Mutations in a minibinder against a Sphaerotilaceae nucleotidyltransferase domain-containing protein

Target sequence: MTAPADEAALAARLSIEPHHLALVRQILARLLPEREVWAFGSRAGGGAHPPKPWSDLDLAVIGAHALTLDEQAALAEAFSESDLPWRVDVVDWATLDEAFRARIAAARLLVLSGSQRSGSR

Starting binder sequence: SREEQLAIVARLLEAGAQANYQALADIQRLSDAGVDEGEVERIHRRVLAGWTAFRDELRAVRRRIEQ

Structure prediction before any mutation:
Amino acid sequence: MTAPADEAALAARLSIEPHHLALVRQILARLLPEREVWAFGSRAGGGAHPPKPWSDLDLAVIGAHALTLDEQAALAEAFSESDLPWRVDVVDWATLDEAFRARIAAARLLVLSGSQRSGSR
Amino acid sequence: SREEQLAIVARLLEAGAQANYQALADIQRLSDAGVDEGEVERIHRRVLAGWTAFRDELRAVRRRIEQ
């Protein structure tokens, strides 16, 4: 479980509202509970200029195994119904070529650890 | 029937949400294609406001049916 101050700091770095980040994380944790997820692209500092209010949130789902069609469909449905003010563009790390992976890794922010299980507190 | 009315409202909400989500993706594409930022910003605000209005009206209809 991520503390509110940590969430606010990440939201500021991504140029999004904290409650929108919380919603993104809730959707990801529900549908992909064991996956690490990175933000990349303009909101993560990739590129020549800062993100705009309408910029996509670009996410890479990390792992050796591709997302299933059911997982892809569930993510698309959940994000389309979320009332977020920008698109969430999810790429599947397992399917990407080396050049694209290198670009993502060069400018990324951790959105969901995935490998860290939240204990009861 | 009330069940049929609710099913139709649910379909409209789903279709609207999908259209809104696609519009958000295409707003990014307008920006990428070099459309003036002031115009893209205005389109973005209108898309958000329009979806909000449509969604809220449909939600109000749903609440009335459920009563």

All structures and binding effects described here were computed, and none was measured.

Candidate 1 introduced p.Gln28Leu + p.Val40Ala + p.Glu41Asn into the starting binder, the initial template. Gln28, in helix 1, had hydrogen-bonded to the backbone of target Asp56, while Val40 and Glu41, in helix 2, lay against target Trp54. Predicted affinity fell sharply, and no reliable complex emerged. Losing a polar amide and trimming the packing around the tryptophan may both have contributed.

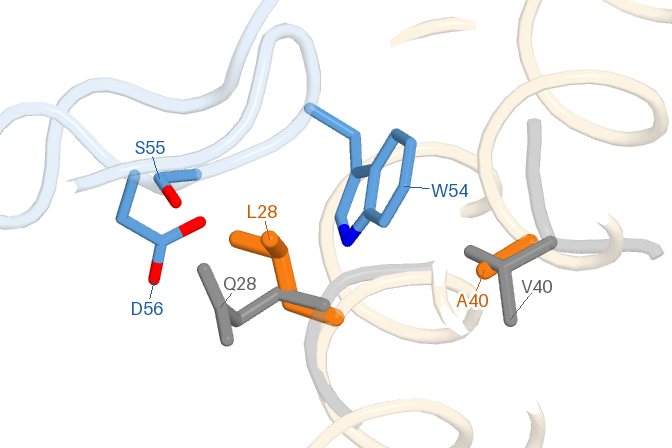
Mutations p.Gln28Leu and p.Val40Ala overlaid on the template pose near target Trp54, Ser55 and Asp56, with old side chains gray, new ones orange and target residues blue. In every panel, a dashed line is a polar contact in that particular model; the text goes by what most predictions agree on, which may be fewer bonds.

Candidate 2 carried p.Glu14Ala + p.Ala17Ser + p.Glu37Gln. Glu14 had grazed target Glu81, Ala17 had grazed Ser80 and Glu81, and Glu37 had touched Trp54 and formed a salt bridge with Lys52. Predicted affinity was essentially unchanged, so the template stayed. Ala14 made no lasting contact, but hydrogen bonds from Ser17 to the target's Ser80 backbone and from Gln37 to Lys52 perhaps offset the lost bridge.

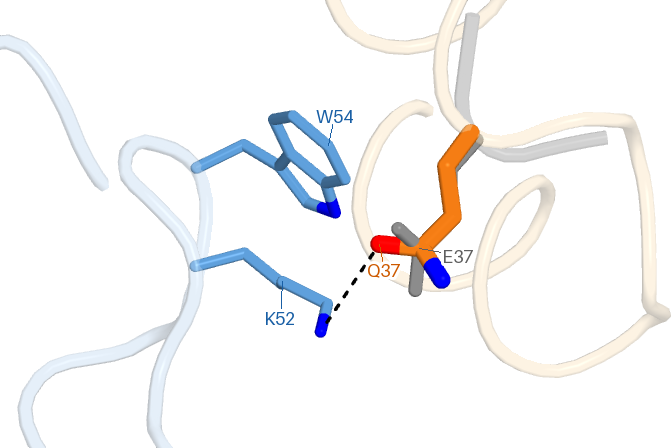
Mutation p.Glu37Gln beside target Lys52 and Trp54.

In candidate 3, p.Gln28Asp + p.Leu48Gln replaced the residues contacting target Asp56 and Pro85, respectively. It was predicted to bind much more weakly, and its placement was uncertain. A carboxylate near target Asp56 could be repelled, and glutamine is probably a poorer partner than leucine for a proline ring.

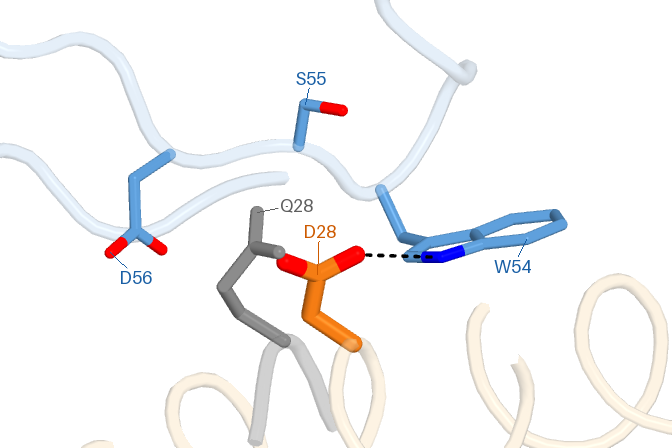
Mutation p.Gln28Asp with target Trp54, Ser55 and Asp56.

Candidate 4 combined p.His44Tyr + p.Phe54Leu + p.Ile65Leu in helix 2. Only His44 had engaged the target consistently, resting on Pro53 and Trp54 and hydrogen-bonding to the Pro85 backbone. Predicted affinity increased, and this became the template. Tyr44 kept those contacts and added a hydrogen bond to the target's Pro53 backbone, while both leucines stayed off the interface. Binder Gln28 gained a hydrogen bond to target Trp54, and Arg59 one to the Glu81 backbone, although Tyr21 and Leu24 lost some contacts. Tyrosine bridging two target loops is a plausible explanation, but it was not tested alone.

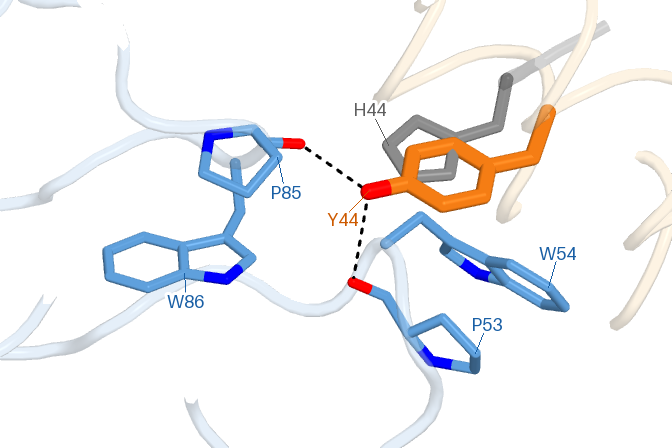
Mutation p.His44Tyr among target Pro53, Trp54, Pro85 and Trp86.

Candidate 5, p.Ala17Gln + p.Gln28Trp, altered a marginal contact with target Ser80 and the glutamine now bonded to Trp54. It was far inferior by the score and had no dependable docked structure. A bulky indole may have crowded the target's tryptophan loop.

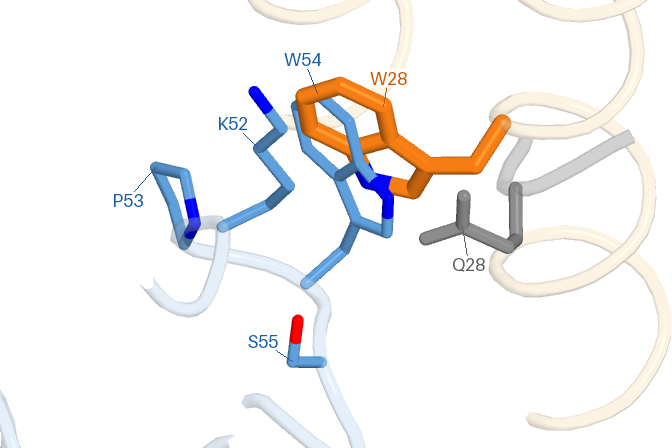
Mutation p.Gln28Trp overlaid on the template pose near target Lys52, Pro53, Trp54 and Ser55.

Candidate 6 carried only p.Arg55Asn, removing a helix 2 arginine that lay against target Asp83 in a salt bridge. Predicted affinity decreased. Asn55 still hydrogen-bonded to that aspartate, apparently an inadequate substitute in this arrangement.

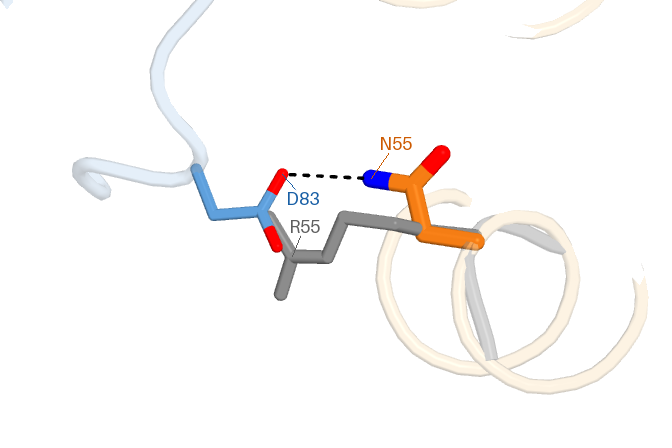
Mutation p.Arg55Asn near target Asp83, with the old binder overlaid on the new pose.

In candidate 7, p.Ala17Ile enlarged the helix 1 residue that just reached target Ser80. The design was predicted to bind more tightly and replaced the template. Ile17 settled against the serine, suggesting that a branched nonpolar side chain filled space that alanine had left open.

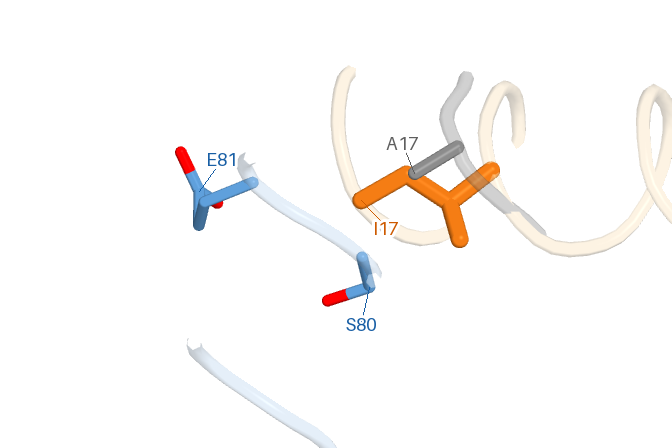
Mutation p.Ala17Ile beside target Ser80 and Glu81.

With p.Arg55Ala, candidate 8 again removed the arginine paired with target Asp83. Predicted affinity held about level, and the mutation was not adopted. Ala55 made no persistent contact, while binder Arg59 shifted to bond with the target's Ser80 backbone and lie against Glu81. That rearrangement may have compensated, though the contacts do not clearly explain why alanine fared better than asparagine.

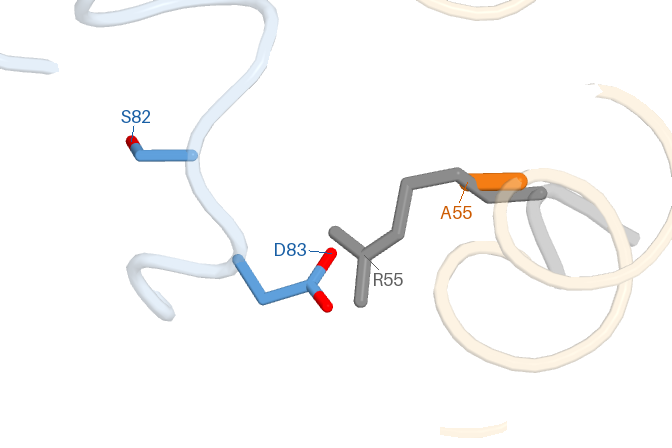
Mutation p.Arg55Ala near target Ser82 and Asp83.

Candidate 9 contained p.Arg45Gln + p.Arg59Met. Arg45 had brushed target Pro53, whereas Arg59 had bonded to the Glu81 backbone and formed a salt bridge with Asp83. Predicted affinity fell steeply. Neither replacement held on to the target, and binder Gln28 lost contact with target Trp54. Removing positive charge opposite an acidic patch was a likely contributor.

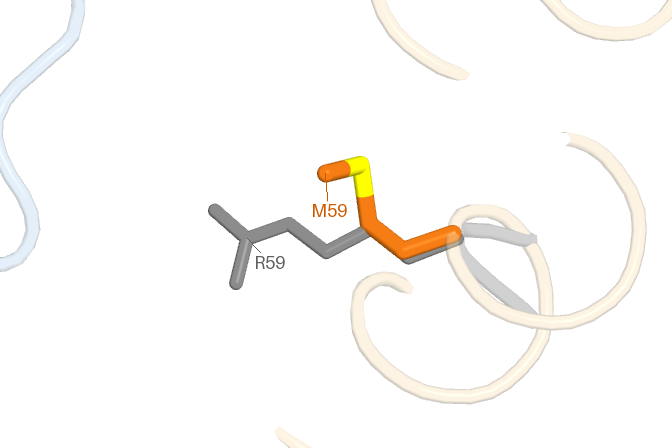
Mutation p.Arg59Met, with the old binder overlaid on the new pose and no target residue close enough to draw.

Candidate 10 introduced p.Ile17Arg + p.Tyr21Asp + p.Tyr44His. Ile17 had touched target Ser80, Tyr21 had covered Ser80 and Arg87, and Tyr44 had linked the Pro53 and Pro85 backbones. The result was markedly inferior by the score. Arg17 lay against target Ser80 and Glu81, but Asp21 scarcely reached Arg87 and His44 lacked the bond to Pro53. Losing both tyrosines probably mattered, although their effects could not be separated from that of Arg17.

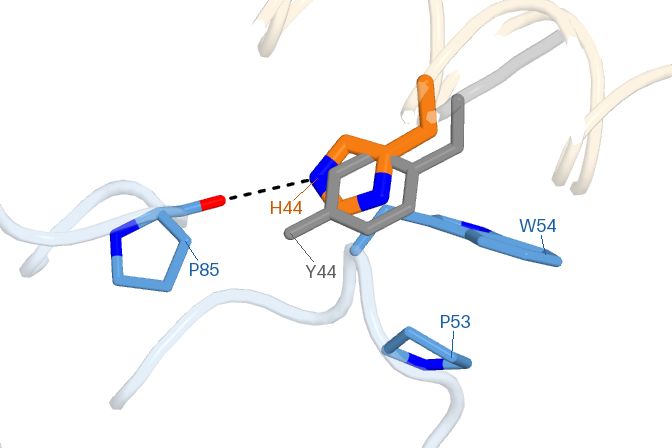
Mutation p.Tyr44His with target Pro53, Trp54 and Pro85.

Candidate 11 made three changes in helix 1, p.Tyr21Trp + p.Gln28Asp + p.Ser31Gly. Tyr21 had rested on target Ser80 and Arg87, Gln28 had bonded to Trp54, and Ser31 had skimmed Lys52 and Trp54. A large decrease in affinity was predicted. Trp21 kept the tyrosine's contacts and added target Phe79, but Asp28 hardly touched Trp54 and Gly31 made no stable contact. The lost hydrogen bond and glycine's low helix propensity may have outweighed the extra packing.

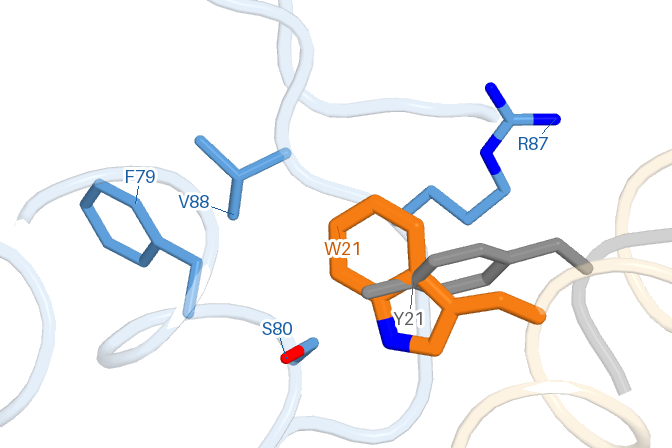
Mutation p.Tyr21Trp among target Phe79, Ser80, Arg87 and Val88.

In candidate 12, p.Gln28Leu + p.Arg59Tyr replaced the polar partners of target Trp54 and of Glu81 and Asp83. It was predicted to bind far more weakly, with no well-defined binding mode. Leucine cannot form a side-chain hydrogen bond and tyrosine lacks positive charge, so two separate attachment points may have suffered.

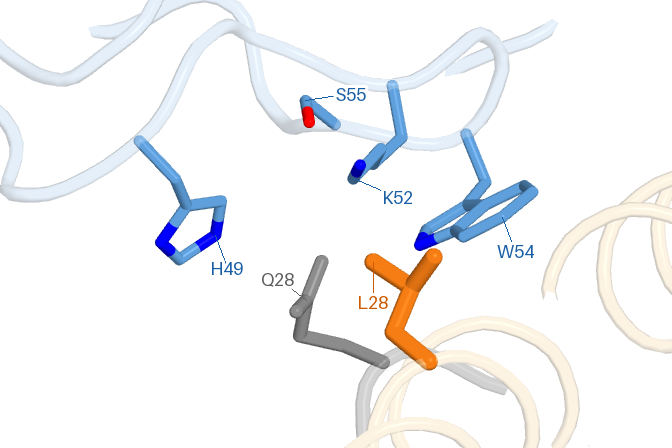
Mutation p.Gln28Leu overlaid on the template pose near target His49, Lys52, Trp54 and Ser55.

Candidate 13, p.Ser31Asp + p.Arg55Val, changed the serine at the edge of target Lys52 and Trp54 and the arginine paired with Asp83. Predicted affinity decreased greatly. Asp31 formed a salt bridge with target Lys52 and lay against Trp54, while Val55 only grazed Asp83. Because alanine had been tolerated at position 55, the lost arginine seems an insufficient explanation. Burying a carboxylate beside the indole, or placing two poor helix formers, may have been costly.

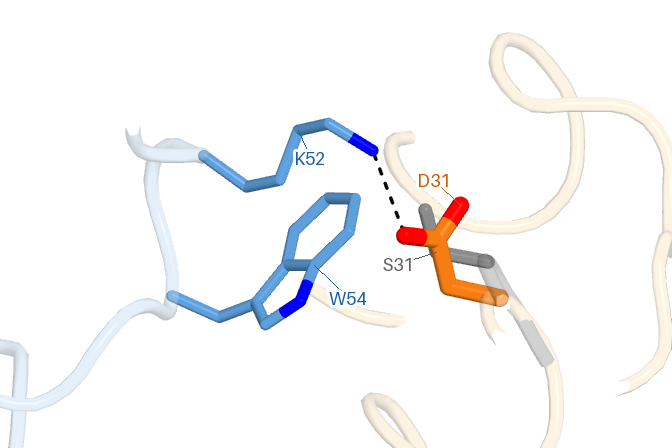
Mutation p.Ser31Asp beside target Lys52 and Trp54.

Candidate 14 combined p.Glu37Val + p.Tyr44Val + p.Arg59Lys. Glu37 had paired with target Lys52, Tyr44 had spanned Pro53, Trp54 and Pro85, and Arg59 had engaged Glu81 and Asp83. By the score it was greatly inferior, and the complex could not be modelled with confidence. The valines could supply neither the salt bridge nor the tyrosine's hydrogen bonds, making them likelier causes than the conservative lysine.

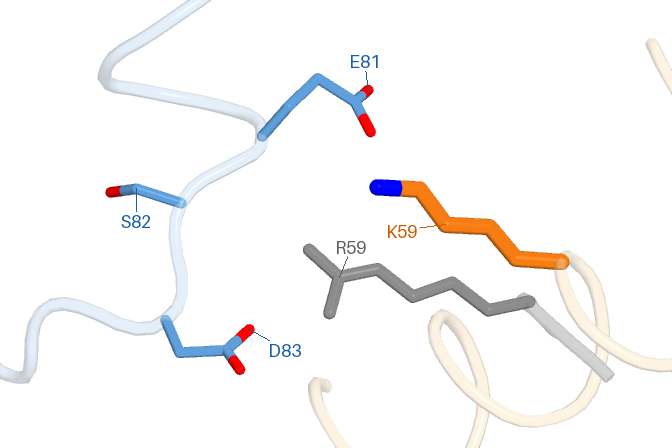
Mutation p.Arg59Lys overlaid on the template pose near target Glu81, Ser82 and Asp83.

Candidate 15 carried p.Ile17Lys alone, at the residue resting on target Ser80. Predicted affinity fell substantially. Lys17 still touched the serine and bonded to its backbone, but binder Tyr21 lost target Ser80, Leu24 lost Trp86, and Tyr44 lost its bond to Pro85. The long, charged side chain seemingly disturbed the fit well beyond its own site.

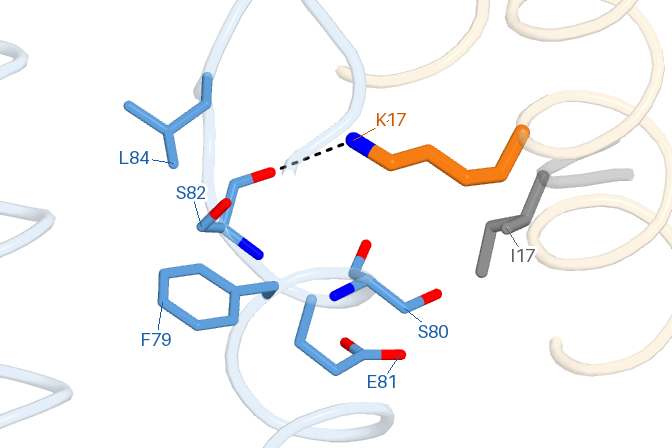
Mutation p.Ile17Lys near target Phe79, Ser80, Glu81, Ser82 and Leu84.

In candidate 16, p.Val40Gln replaced a helix 2 valine lying against target Trp54. Much weaker binding was predicted. Gln40 also touched the tryptophan, so the contacts alone did not explain the loss. A larger, polar side chain may be ill suited to this hydrophobic spot.

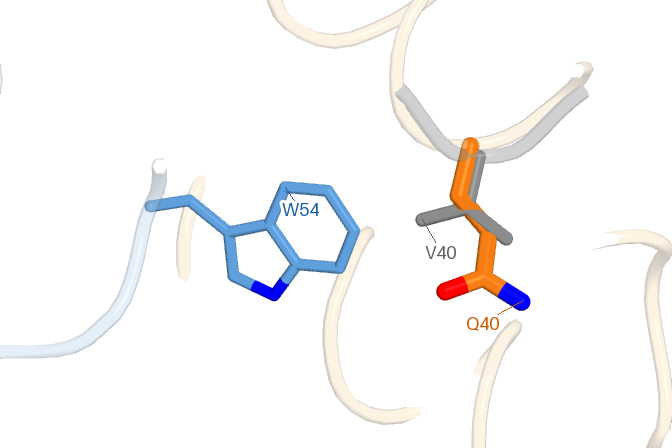
Mutation p.Val40Gln beside target Trp54.

Candidate 17, p.Ile27Leu, changed a helix 1 neighbor of target Trp54. Predicted affinity barely moved, and the template was retained. Leu27 preserved the contact, suggesting that either aliphatic shape could serve here.

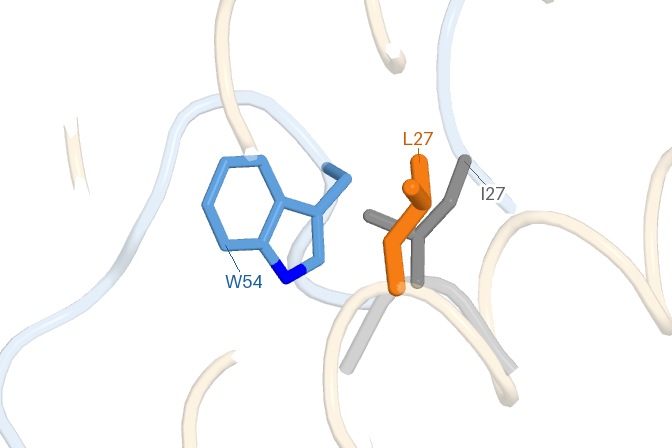
Mutation p.Ile27Leu beside target Trp54.

Candidate 18 introduced p.Ser31Phe + p.Arg59Lys. Ser31 had only lightly touched target Lys52 and Trp54, and Arg59 had bonded to the Glu81 backbone and paired with Asp83. Predicted affinity rose, making this the new template. Phe31 lay against target Lys52 and Trp54, and Lys59 kept the backbone bond without the salt bridge. Binder Leu13 and Arg55 both gained contact with target Glu81, and Arg55 also bonded to the Ser82 backbone. Fuller enclosure of the tryptophan and reorganization at the acidic patch could each have helped.

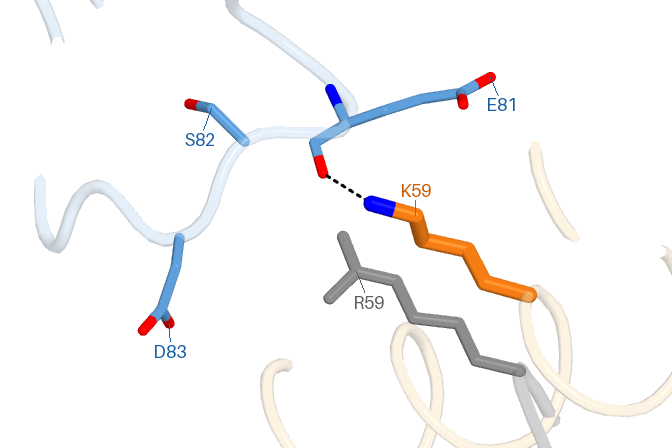
Mutation p.Arg59Lys near target Glu81, Ser82 and Asp83.

Candidate 19 contained p.Leu24Glu + p.Glu41Pro. Leu24 had rested on target Trp86, and Glu41 had brushed Pro53 and Trp54. It was predicted to bind far more weakly, and no credible complex was obtained. The glutamate probably put charge into a hydrophobic contact, while proline may have distorted helix 2.

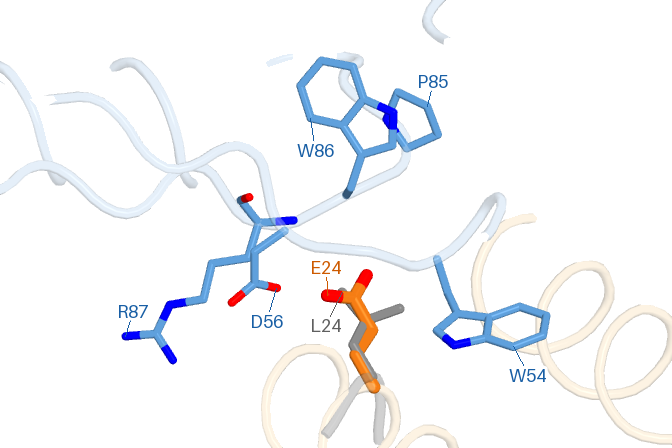
Mutation p.Leu24Glu overlaid on the template pose near target Trp54, Asp56, Pro85, Trp86 and Arg87.

The best design overall was candidate 18, which had accumulated p.Ala17Ile + p.Ser31Phe + p.His44Tyr + p.Phe54Leu + p.Arg59Lys + p.Ile65Leu. It was predicted to bind far more tightly than the starting binder, through a confidently modelled interface.

Final binder sequence: SREEQLAIVARLLEAGIQANYQALADIQRLFDAGVDEGEVERIYRRVLAGWTALRDELKAVRRRLEQ

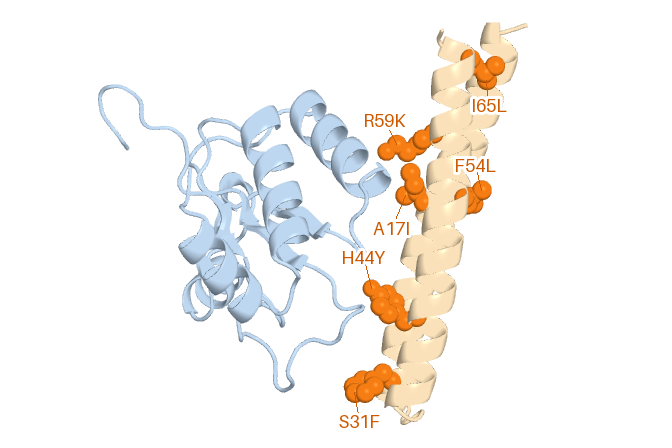
The final complex, with the target pale blue, the binder pale orange and side chains that differ from the start as orange spheres.

The predictions favored enclosing target Trp54 with binder isoleucine or leucine at 27, hydrogen-bonding glutamine at 28, phenylalanine at 31 and compact, nonpolar valine at 40. They also favored tyrosine at 44, linking the target's Pro53 and Pro85 backbones, and isoleucine at 17 against Ser80. Binder Tyr21, Leu24 and Leu48 completed the packing on target Arg87, Trp86 and Pro85, respectively. Around this core, binder Glu37 paired with target Lys52, and Arg55, Lys59 and Arg62 faced the acidic Glu81 and Asp83, although individual salt bridges were sometimes dispensable.

The clearest changes to avoid in the predictions were lysine at 17, glutamine at 40 and, less severely, asparagine at 55. Replacing Gln28, removing the positive charge at 59, placing acids at 21, 24 or 31, and introducing glycine or proline into the helices were also disfavored, but these were examined only alongside other mutations.